The starting design is an antibody Fv set against the molybdopterin synthase sulfur carrier subunit from Acidimicrobiales. Its heavy chain (HC) and light chain (LC) meet over a long, largely polar loop of the target, and the LC also reaches a neighboring hydrophobic patch. All structures and outcomes here are computed, not measured, and real binding may differ.

Target sequence: MPRLLFFAAAREAAGLGAMDVTATTVSEAIGEAVARLPDSFGMVLPSCRVWLNGEPTDGHERCGEADEIAFIPPVSGGSL

Starting design: VH: QVHLQQSGAELMKPGASVKISCKATGYSITSKRVEWVKQRPGHGLEWLGEIDASRGRIHYNEKFKGKATFTTDTSSNTAYMQLSSLTSEDSAVYYCSRPGKNGFIEYWGQGTSVTVSS VL: DIVMTQATPSIPVTPGESVSISCRSNKSLLNPIGINLLYWFLQRPGQSPRLLIFRASERASGVPDRFSGSGSGTAFTLRISRVEAADVGIYFCLQAHNDPFTFGAGTKLELK

Backbone model:
Amino acid sequence: MPRLLFFAAAREAAGLGAMDVTATTVSEAIGEAVARLPDSFGMVLPSCRVWLNGEPTDGHERCGEADEIAFIPPVSGGSL
Amino acid sequence: QVHLQQSGAELMKPGASVKISCKATGYSITSKRVEWVKQRPGHGLEWLGEIDASRGRIHYNEKFKGKATFTTDTSSNTAYMQLSSLTSEDSAVYYCSRPGKNGFIEYWGQGTSVTVSS
Amino acid sequence: DIVMTQATPSIPVTPGESVSISCRSNKSLLNPIGINLLYWFLQRPGQSPRLLIFRASERASGVPDRFSGSGSGTAFTLRISRVEAADVGIYFCLQAHNDPFTFGAGTKLELK
């Protein structure tokens, strides 16, 4: 199962730091998160950068076991 | 320069198997996933699935599960697709492809024609 | 499976004309991060497909600006201004939103 990771404002909006999903594409995985998480996550999501295994993604990639999808807000996100 | 060179045309009998090669130059075949696409005249293009050797993951379009088998050989820098139990429906041009910086299936091999005699 | 429909199988053109090619899906291709996972390809006679447009509207490297993509959700258009003889071939759309990835049946552009 792919694992979603939420950082900074995305973590606050999601109400958790990680979740597992059953989707087989990155786009489907994001959609599963939007459906399962509070509306506040959907409101933050447009401002997030989305990374698949540490690289930018547009959502077309397949995903599965051992894959990590990170949601990273643009604002100074405590990356230090 | 990224290049994908496919094996030559195949003339096959029904019931046989064929193995198509896709040799990569300019990069390691295992560093990017390989997509396989079938093109029949009058039937357009069909995505067969993909192999991501770096993640040990192979995914088949359900329609072609059991028909196509994807493998890679790192020592020759080559991806393979085997087609089993050939029928006239398998007569097509088959392409290998990989992603580029513009996204999905940007680099294409030249195609391999498979003809299954009746 | 997402069905991709290119309603026009063939469009005859005269060089210098502009043409639009339509592609429709039976489900939205707009993902939750605001990206339409829709691609356009040209296949010239005897050649492999060539990527023209990705993410519905972005030109791939080396594609002339007379090619442009537009649309969102379920309806997409490829526009070719000032058609040249080299533009002859079959144009396919592809969705990469859902498994399995699926192509339209193609629209052939041919000289009158």

Numbering is sequential along each chain and follows no antibody scheme. Binder residues carry the prefix HC or LC, and residues without one belong to the target.

In CDR-H2, HC Arg55 and HC Arg57 form salt bridges with target Asp67. Target Arg62 lies among HC Trp47, HC Glu50, HC His59 and LC Phe101 and pairs with LC Asp99, while target His60 meets HC Arg33 and HC Phe104. CDR-L1 covers target Ser27 and Asp58 and places LC Ile33 against Ile30, Leu45 and Val50. From CDR-L2, LC Arg55 adds a salt bridge to Asp58. Each candidate is made from and compared with the parent, meaning the best design so far.

The first candidate combines HC E50W with LC Y39T. HC Glu50 rests against target Arg62, and LC Tyr39 only grazes Asp58 and His60. Computed binding goes down. The tryptophan still lies on Arg62, but the threonine has no stable contact, and HC Arg33 loses its hydrogen bond to His60. A bulky ring replacing an acid beside an arginine may be a poor exchange, although the two changes cannot be judged separately.

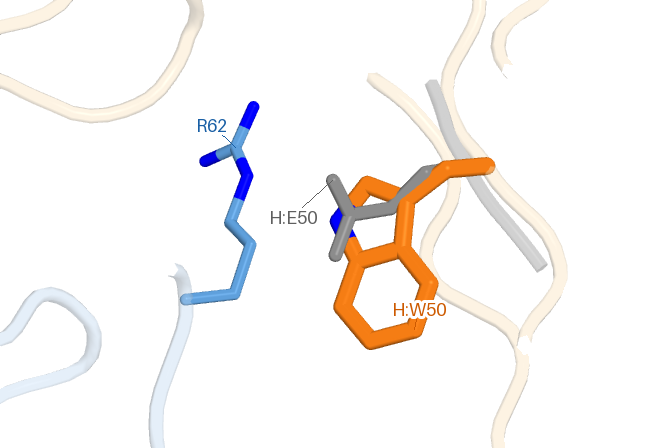
HC E50W beside target Arg62, with the old side chain in gray, the new one in orange and the target in blue. Throughout, dashed lines are the polar contacts of just the one model drawn; the text goes by what most predictions agree on, which may be fewer bonds.

HC R55M puts a thioether in place of one of the arginines paired with target Asp67. The change is predicted to impair binding. Methionine merely brushes Ala66 and Asp67, and the salt bridge is gone. A long, flexible side chain apparently does little opposite this carboxylate unless it carries a charge.

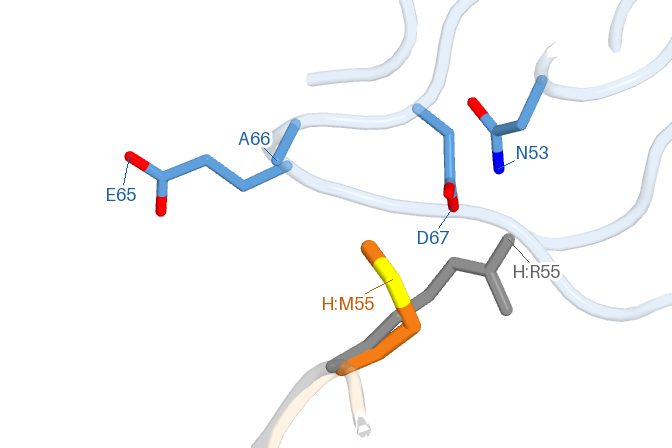
HC R55M with target Asn53, Glu65, Ala66 and Asp67.

LC Y39R and LC D99T are made together. The tyrosine lightly touches target Asp58 and His60, while the aspartate lies against Arg62 in a salt bridge. The calculation disfavors the pair. The new arginine only skims Asp58, and the threonine stays on Arg62 with a hydrogen bond. Trading an ion pair for a neutral hydrogen bond is a plausible cost, but the arginine could also contribute.

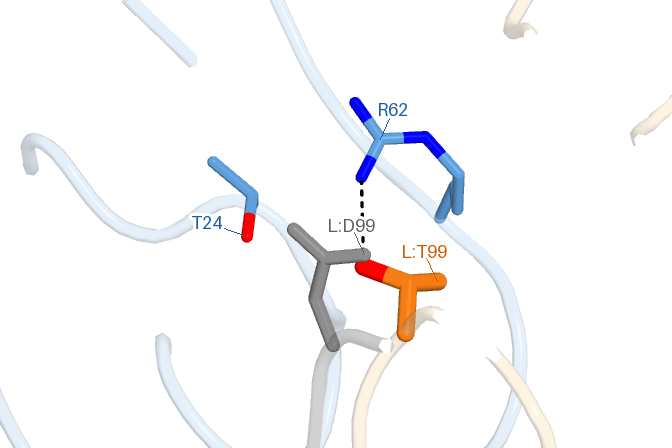
LC D99T with target Thr24 and Arg62.

HC R55L replaces the arginine that bridges to target Asp67 with a branched hydrocarbon. It is predicted to be deleterious. Leucine finds no lasting contact with the target. As with methionine, the likely reason is that a nonpolar group offers the aspartate neither a countercharge nor a hydrogen bond.

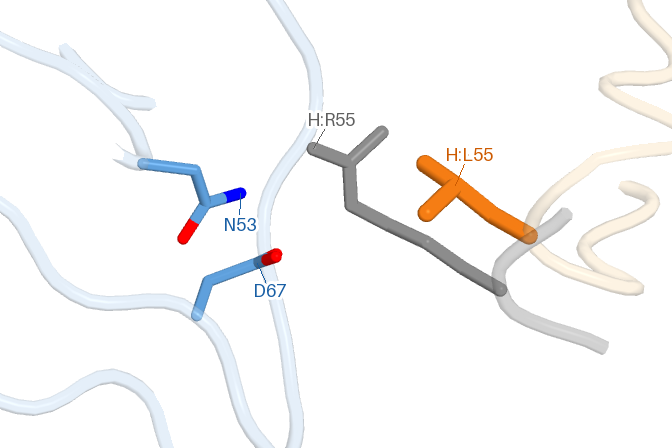
HC R55L with target Asn53 and Asp67.

The next candidate carries HC R57S and LC L37F. HC Arg57 lies along target Cys63 and pairs with Asp67, and LC Leu37 covers Asp58, Gly59 and His60. Computed binding goes down sharply. The complex can no longer be modelled reliably, so no new contacts can be read. Losing a salt bridge on one side while crowding the target loop on the other could account for this, though either change might dominate.

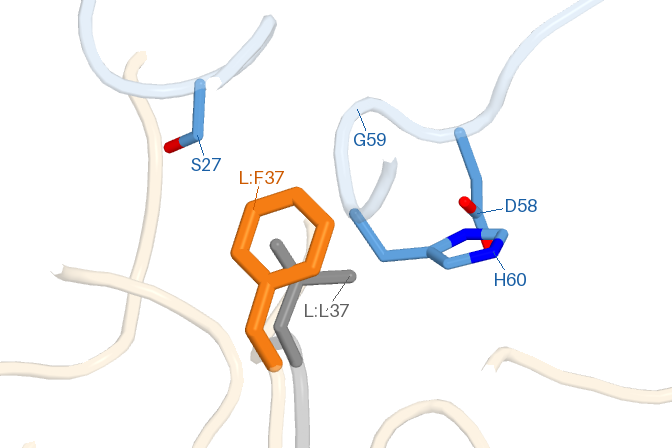
LC L37F with target Ser27, Asp58, Gly59 and His60.

LC Y39F removes just the hydroxyl from the tyrosine at the fringe of target Asp58 and His60. It is predicted to be neutral, and the parent stays. Phenylalanine makes no persistent contact, and LC Ile33 no longer rests on Asp58. The hydroxyl seems to add little in this parent, in keeping with the tyrosine's marginal contacts.

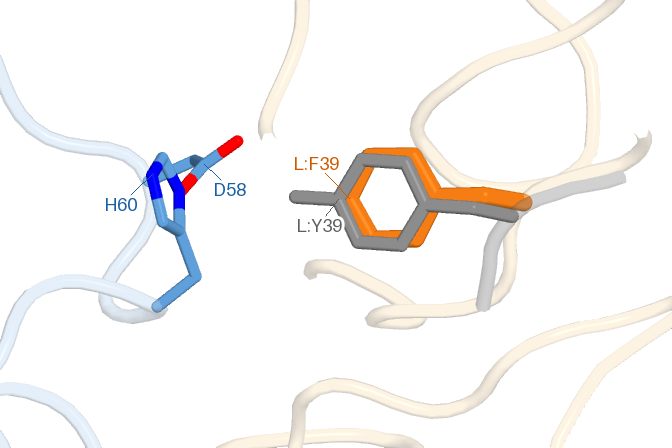
LC Y39F with target Asp58 and His60.

HC R55Q and HC H59E alter two CDR-H2 residues, the arginine paired with target Asp67 and the histidine that lies against Arg62 and hydrogen bonds to it. The combination is strongly disfavored by the calculation. No dependable binding geometry emerges. Glutamate might look a natural partner for Arg62, but together the changes make the loop more negative opposite a target stretch rich in acids. Repulsion is one possible explanation, and the share of each change is unknown.

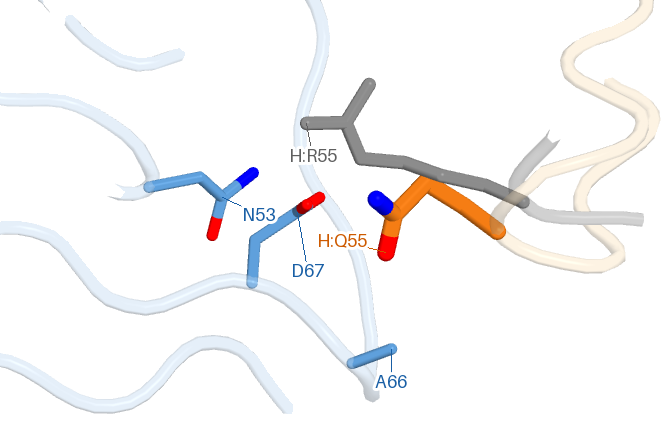
HC R55Q with target Asn53, Ala66 and Asp67.

LC I33F enlarges the residue that sits on target Ile30, Leu45, Val50 and Asp58. Computed binding falls. The ring keeps all of those neighbors and adds Gly59, so the contacts alone do not explain the loss. The patch may accommodate a compact aliphatic group more comfortably than a broad, rigid ring.

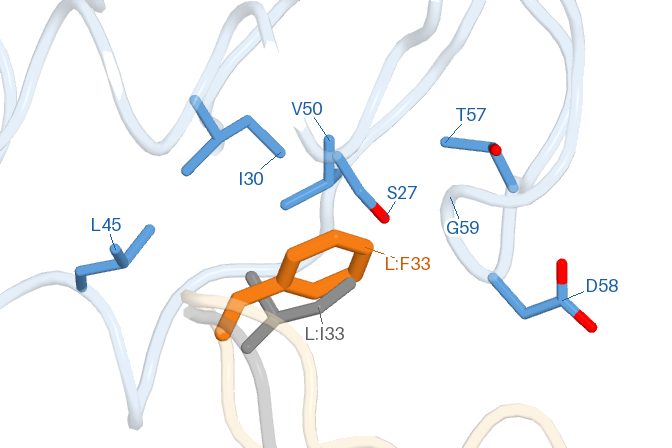
LC I33F among target Ile30, Leu45, Val50, Asp58 and Gly59.

In CDR-H3, HC F104Y adds a hydroxyl to the ring lying against target His60. Computed binding is essentially unchanged, and the change is not kept. Tyrosine rests on the same histidine, which suggests that the ring makes the contact and the hydroxyl is simply tolerated.

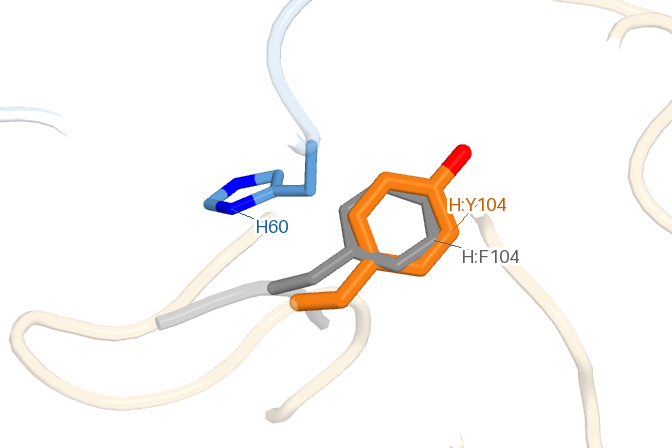
HC F104Y beside target His60.

HC R55K exchanges the guanidinium group paired with target Asp67 for an ammonium group. The calculation shows no clear preference, so the parent stands. Lysine preserves the salt bridge. Set beside methionine and leucine, it points to positive charge as the useful property here, with the exact shape of the charged group mattering less.

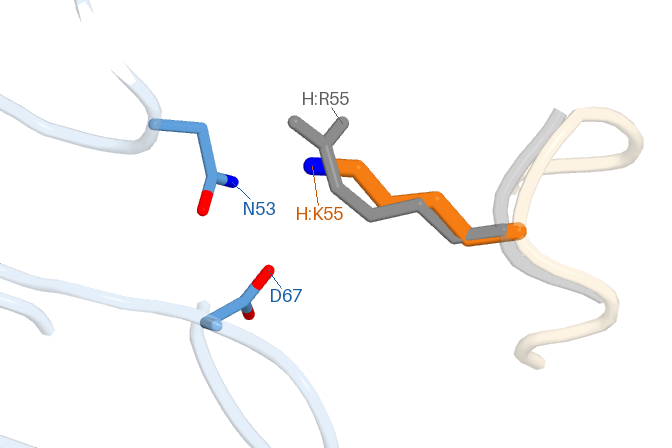
HC R55K with target Asn53 and Asp67.

Another candidate joins HC E50N to LC I33S. The glutamate contacts target Arg62, and the isoleucine covers Ile30, Leu45, Val50 and Asp58. Together they are predicted to impair binding. Asparagine loses hold of Arg62, and serine hardly reaches the hydrophobic patch. A new salt bridge between HC Lys32 and target Glu55 does not appear to compensate. Lost packing at either position could be responsible.

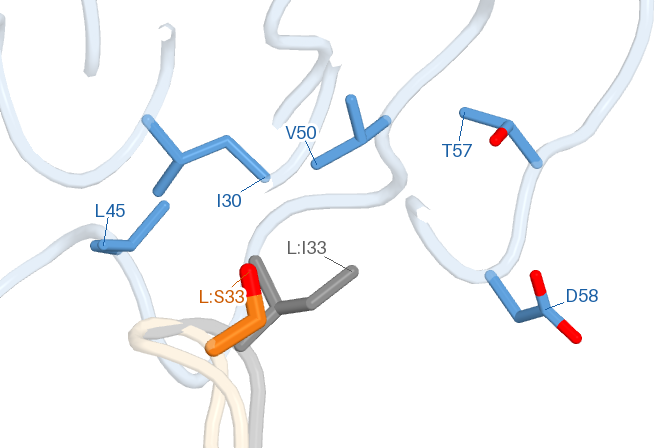
LC I33S with target Ile30, Leu45, Val50, Thr57 and Asp58.

In CDR-L3, LC H97M replaces a histidine that makes only glancing contact with target Thr25, Ser27 and Glu28. Computed binding goes up, and this candidate becomes the parent. Methionine settles against Ser27. Its flexible side chain probably adapts to the surface of the target helix more closely than the rigid imidazole can, and no established interaction is given up.

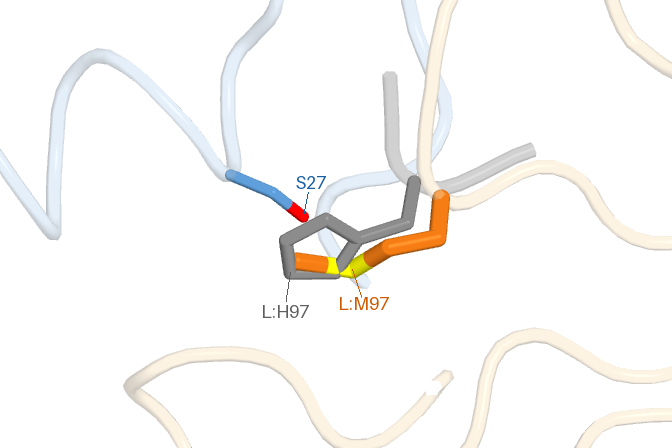
LC H97M beside target Ser27.

LC N98S and LC F101W follow in the same loop. In the new parent, LC Asn98 just reaches target Glu28, and LC Phe101 grazes His60. The pair is predicted to improve binding, and both changes are carried forward with LC H97M. Serine has no stable contact, whereas tryptophan lies against His60. The backbone of HC Gly103 also gains a hydrogen bond to His60, and HC Arg57 regains its contact with Cys63. The larger indole may help enclose the histidine, but neither change is tested alone, so the credit belongs to the pair.

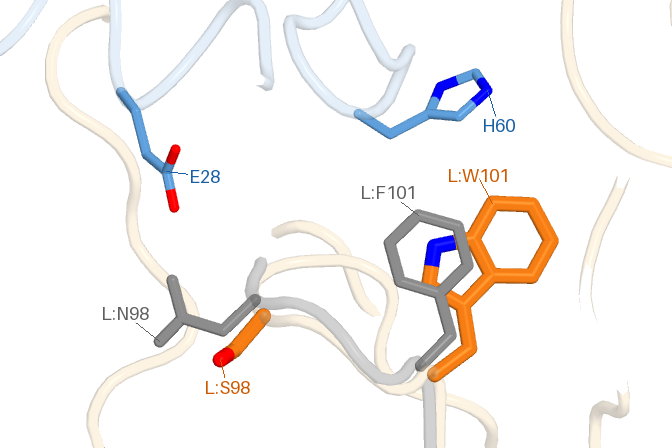
LC F101W and LC N98S with target Glu28 and His60.

LC I33L moves the branch point of the side chain that now rests on target Ile30, Leu45 and Val50. It is predicted to be neutral and is not adopted. Leucine keeps Ile30 and Val50 and trades Leu45 for Asp58. Elsewhere, HC Trp47 gains packing with Arg62, as do LC Asn31 and LC Met97 with Ser27, while HC Arg57 leaves Cys63 and LC Pro32 leaves Gly31. These shifts seem to balance, consistent with a patch that accepts either aliphatic isomer.

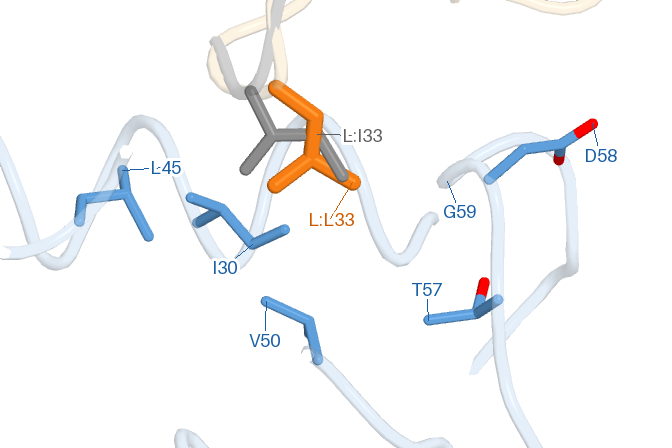
LC I33L among target Ile30, Leu45, Val50 and Asp58.

LC N31Y substitutes an aromatic ring for the small amide that hydrogen bonds to target Ser27 and the backbone of Asp58. The change is predicted to be strongly deleterious. Tyrosine contacts Ser27, Ile30, Asp58 and Gly59 and bonds to the backbone of the latter two, but the hydrogen bond to Ser27 is lost. LC Pro32 parts from Ser27 and Gly31, and LC Ile35 from Asp58, even as LC Ala96 meets His60 and LC Asp99 forms a salt bridge with Arg62. The ring probably wins its contacts by displacing its CDR-L1 neighbors, at a cost to the fit of the whole loop.

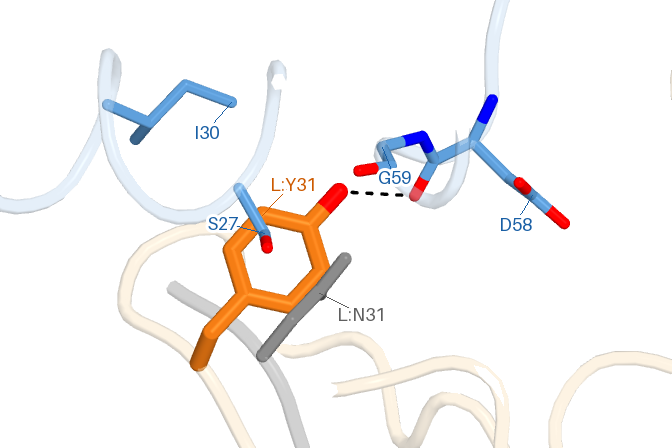
LC N31Y with target Ser27, Ile30, Asp58 and Gly59.

HC R57Q places a neutral amide where arginine lies on target Cys63 and pairs with Asp67. Computed binding holds about level, and the parent is retained. Glutamine hydrogen bonds to Asp67 and the backbone of Glu65. Target Arg62 gains packing from HC Trp47, a salt bridge from HC Glu50 and a hydrogen bond to its backbone from HC Arg55, which leaves Asn53. This rearranged network appears to offset the lost ion pair.

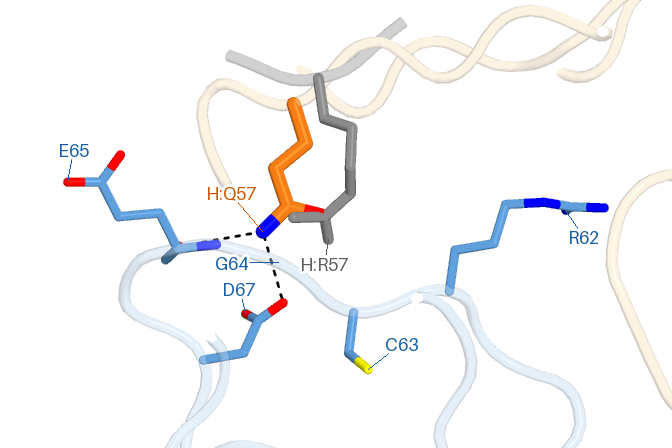
HC R57Q with target Arg62, Cys63, Gly64, Glu65 and Asp67.

HC F104P swaps the aromatic ring on target His60 for a small ring tied to the backbone. The calculation neither favors nor disfavors it, and it is not kept. Proline still contacts His60, although the backbone hydrogen bond from HC Gly103 disappears. Together with the tyrosine result, this suggests that the position supplies a packing surface that need not be aromatic.

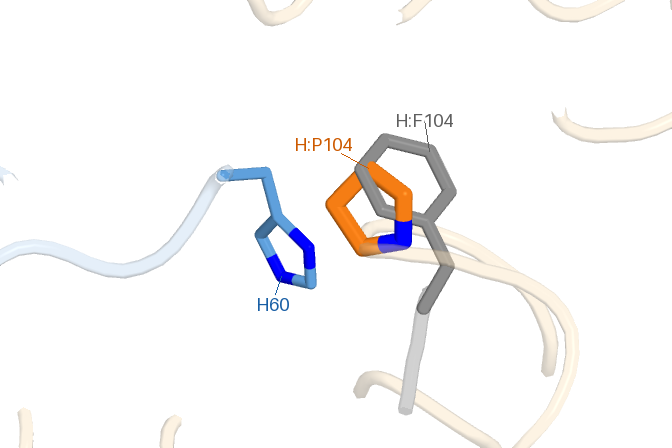
HC F104P beside target His60.

The best design overall carries LC H97M, LC N98S and LC F101W with an unaltered HC. Its computed binding is far better than that of the starting design, and its interface is modelled with confidence.

Final design: VH: QVHLQQSGAELMKPGASVKISCKATGYSITSKRVEWVKQRPGHGLEWLGEIDASRGRIHYNEKFKGKATFTTDTSSNTAYMQLSSLTSEDSAVYYCSRPGKNGFIEYWGQGTSVTVSS VL: DIVMTQATPSIPVTPGESVSISCRSNKSLLNPIGINLLYWFLQRPGQSPRLLIFRASERASGVPDRFSGSGSGTAFTLRISRVEAADVGIYFCLQAMSDPWTFGAGTKLELK

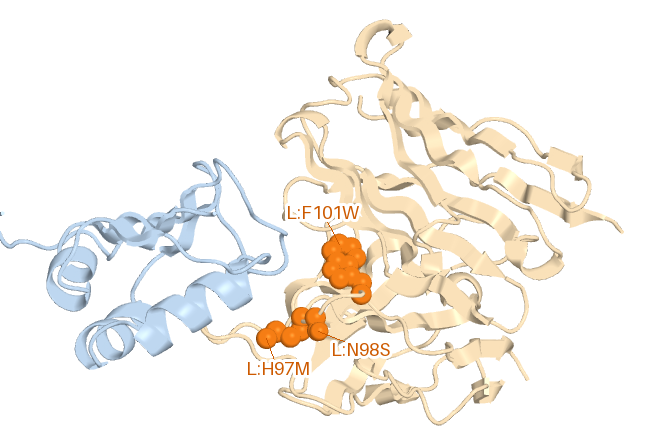
The final complex, with the target in pale blue, the binder in pale orange and the side chains that differ from the start as orange spheres.

Against this target, the predictions favor a binder that answers the acids of the long loop and surrounds His60. Opposite Asp67, HC position 55 does best with a positive charge, from arginine or lysine, while HC position 57 accepts arginine or a hydrogen-bonding glutamine. In the final model, Asp58 receives a salt bridge from LC Arg55, a hydrogen bond from LC Tyr39 and packing from LC Ile35 and LC Leu37. His60 is held by hydrogen bonds from HC Arg33 and the HC Gly103 backbone, and it is flanked by LC Leu37, LC Trp101 and HC position 104, where phenylalanine, tyrosine and proline are all tolerated. HC Glu50 and HC His59 remain against Arg62.

In CDR-L1 the predictions favor fit over bulk: a small hydrogen-bonding asparagine at LC position 31, and isoleucine or leucine at LC position 33 over Ile30, Leu45 and Val50. The predicted gains come from loosely engaged CDR-L3 positions, with methionine at LC 97 and the serine and tryptophan pair at LC 98 and LC 101, although of these only the tryptophan keeps a firm contact in the final model. The calculation disfavors nonpolar residues at HC 55, aromatic rings at LC 31 or LC 33, and paired changes that remove an arginine facing Asp67 while altering another established contact.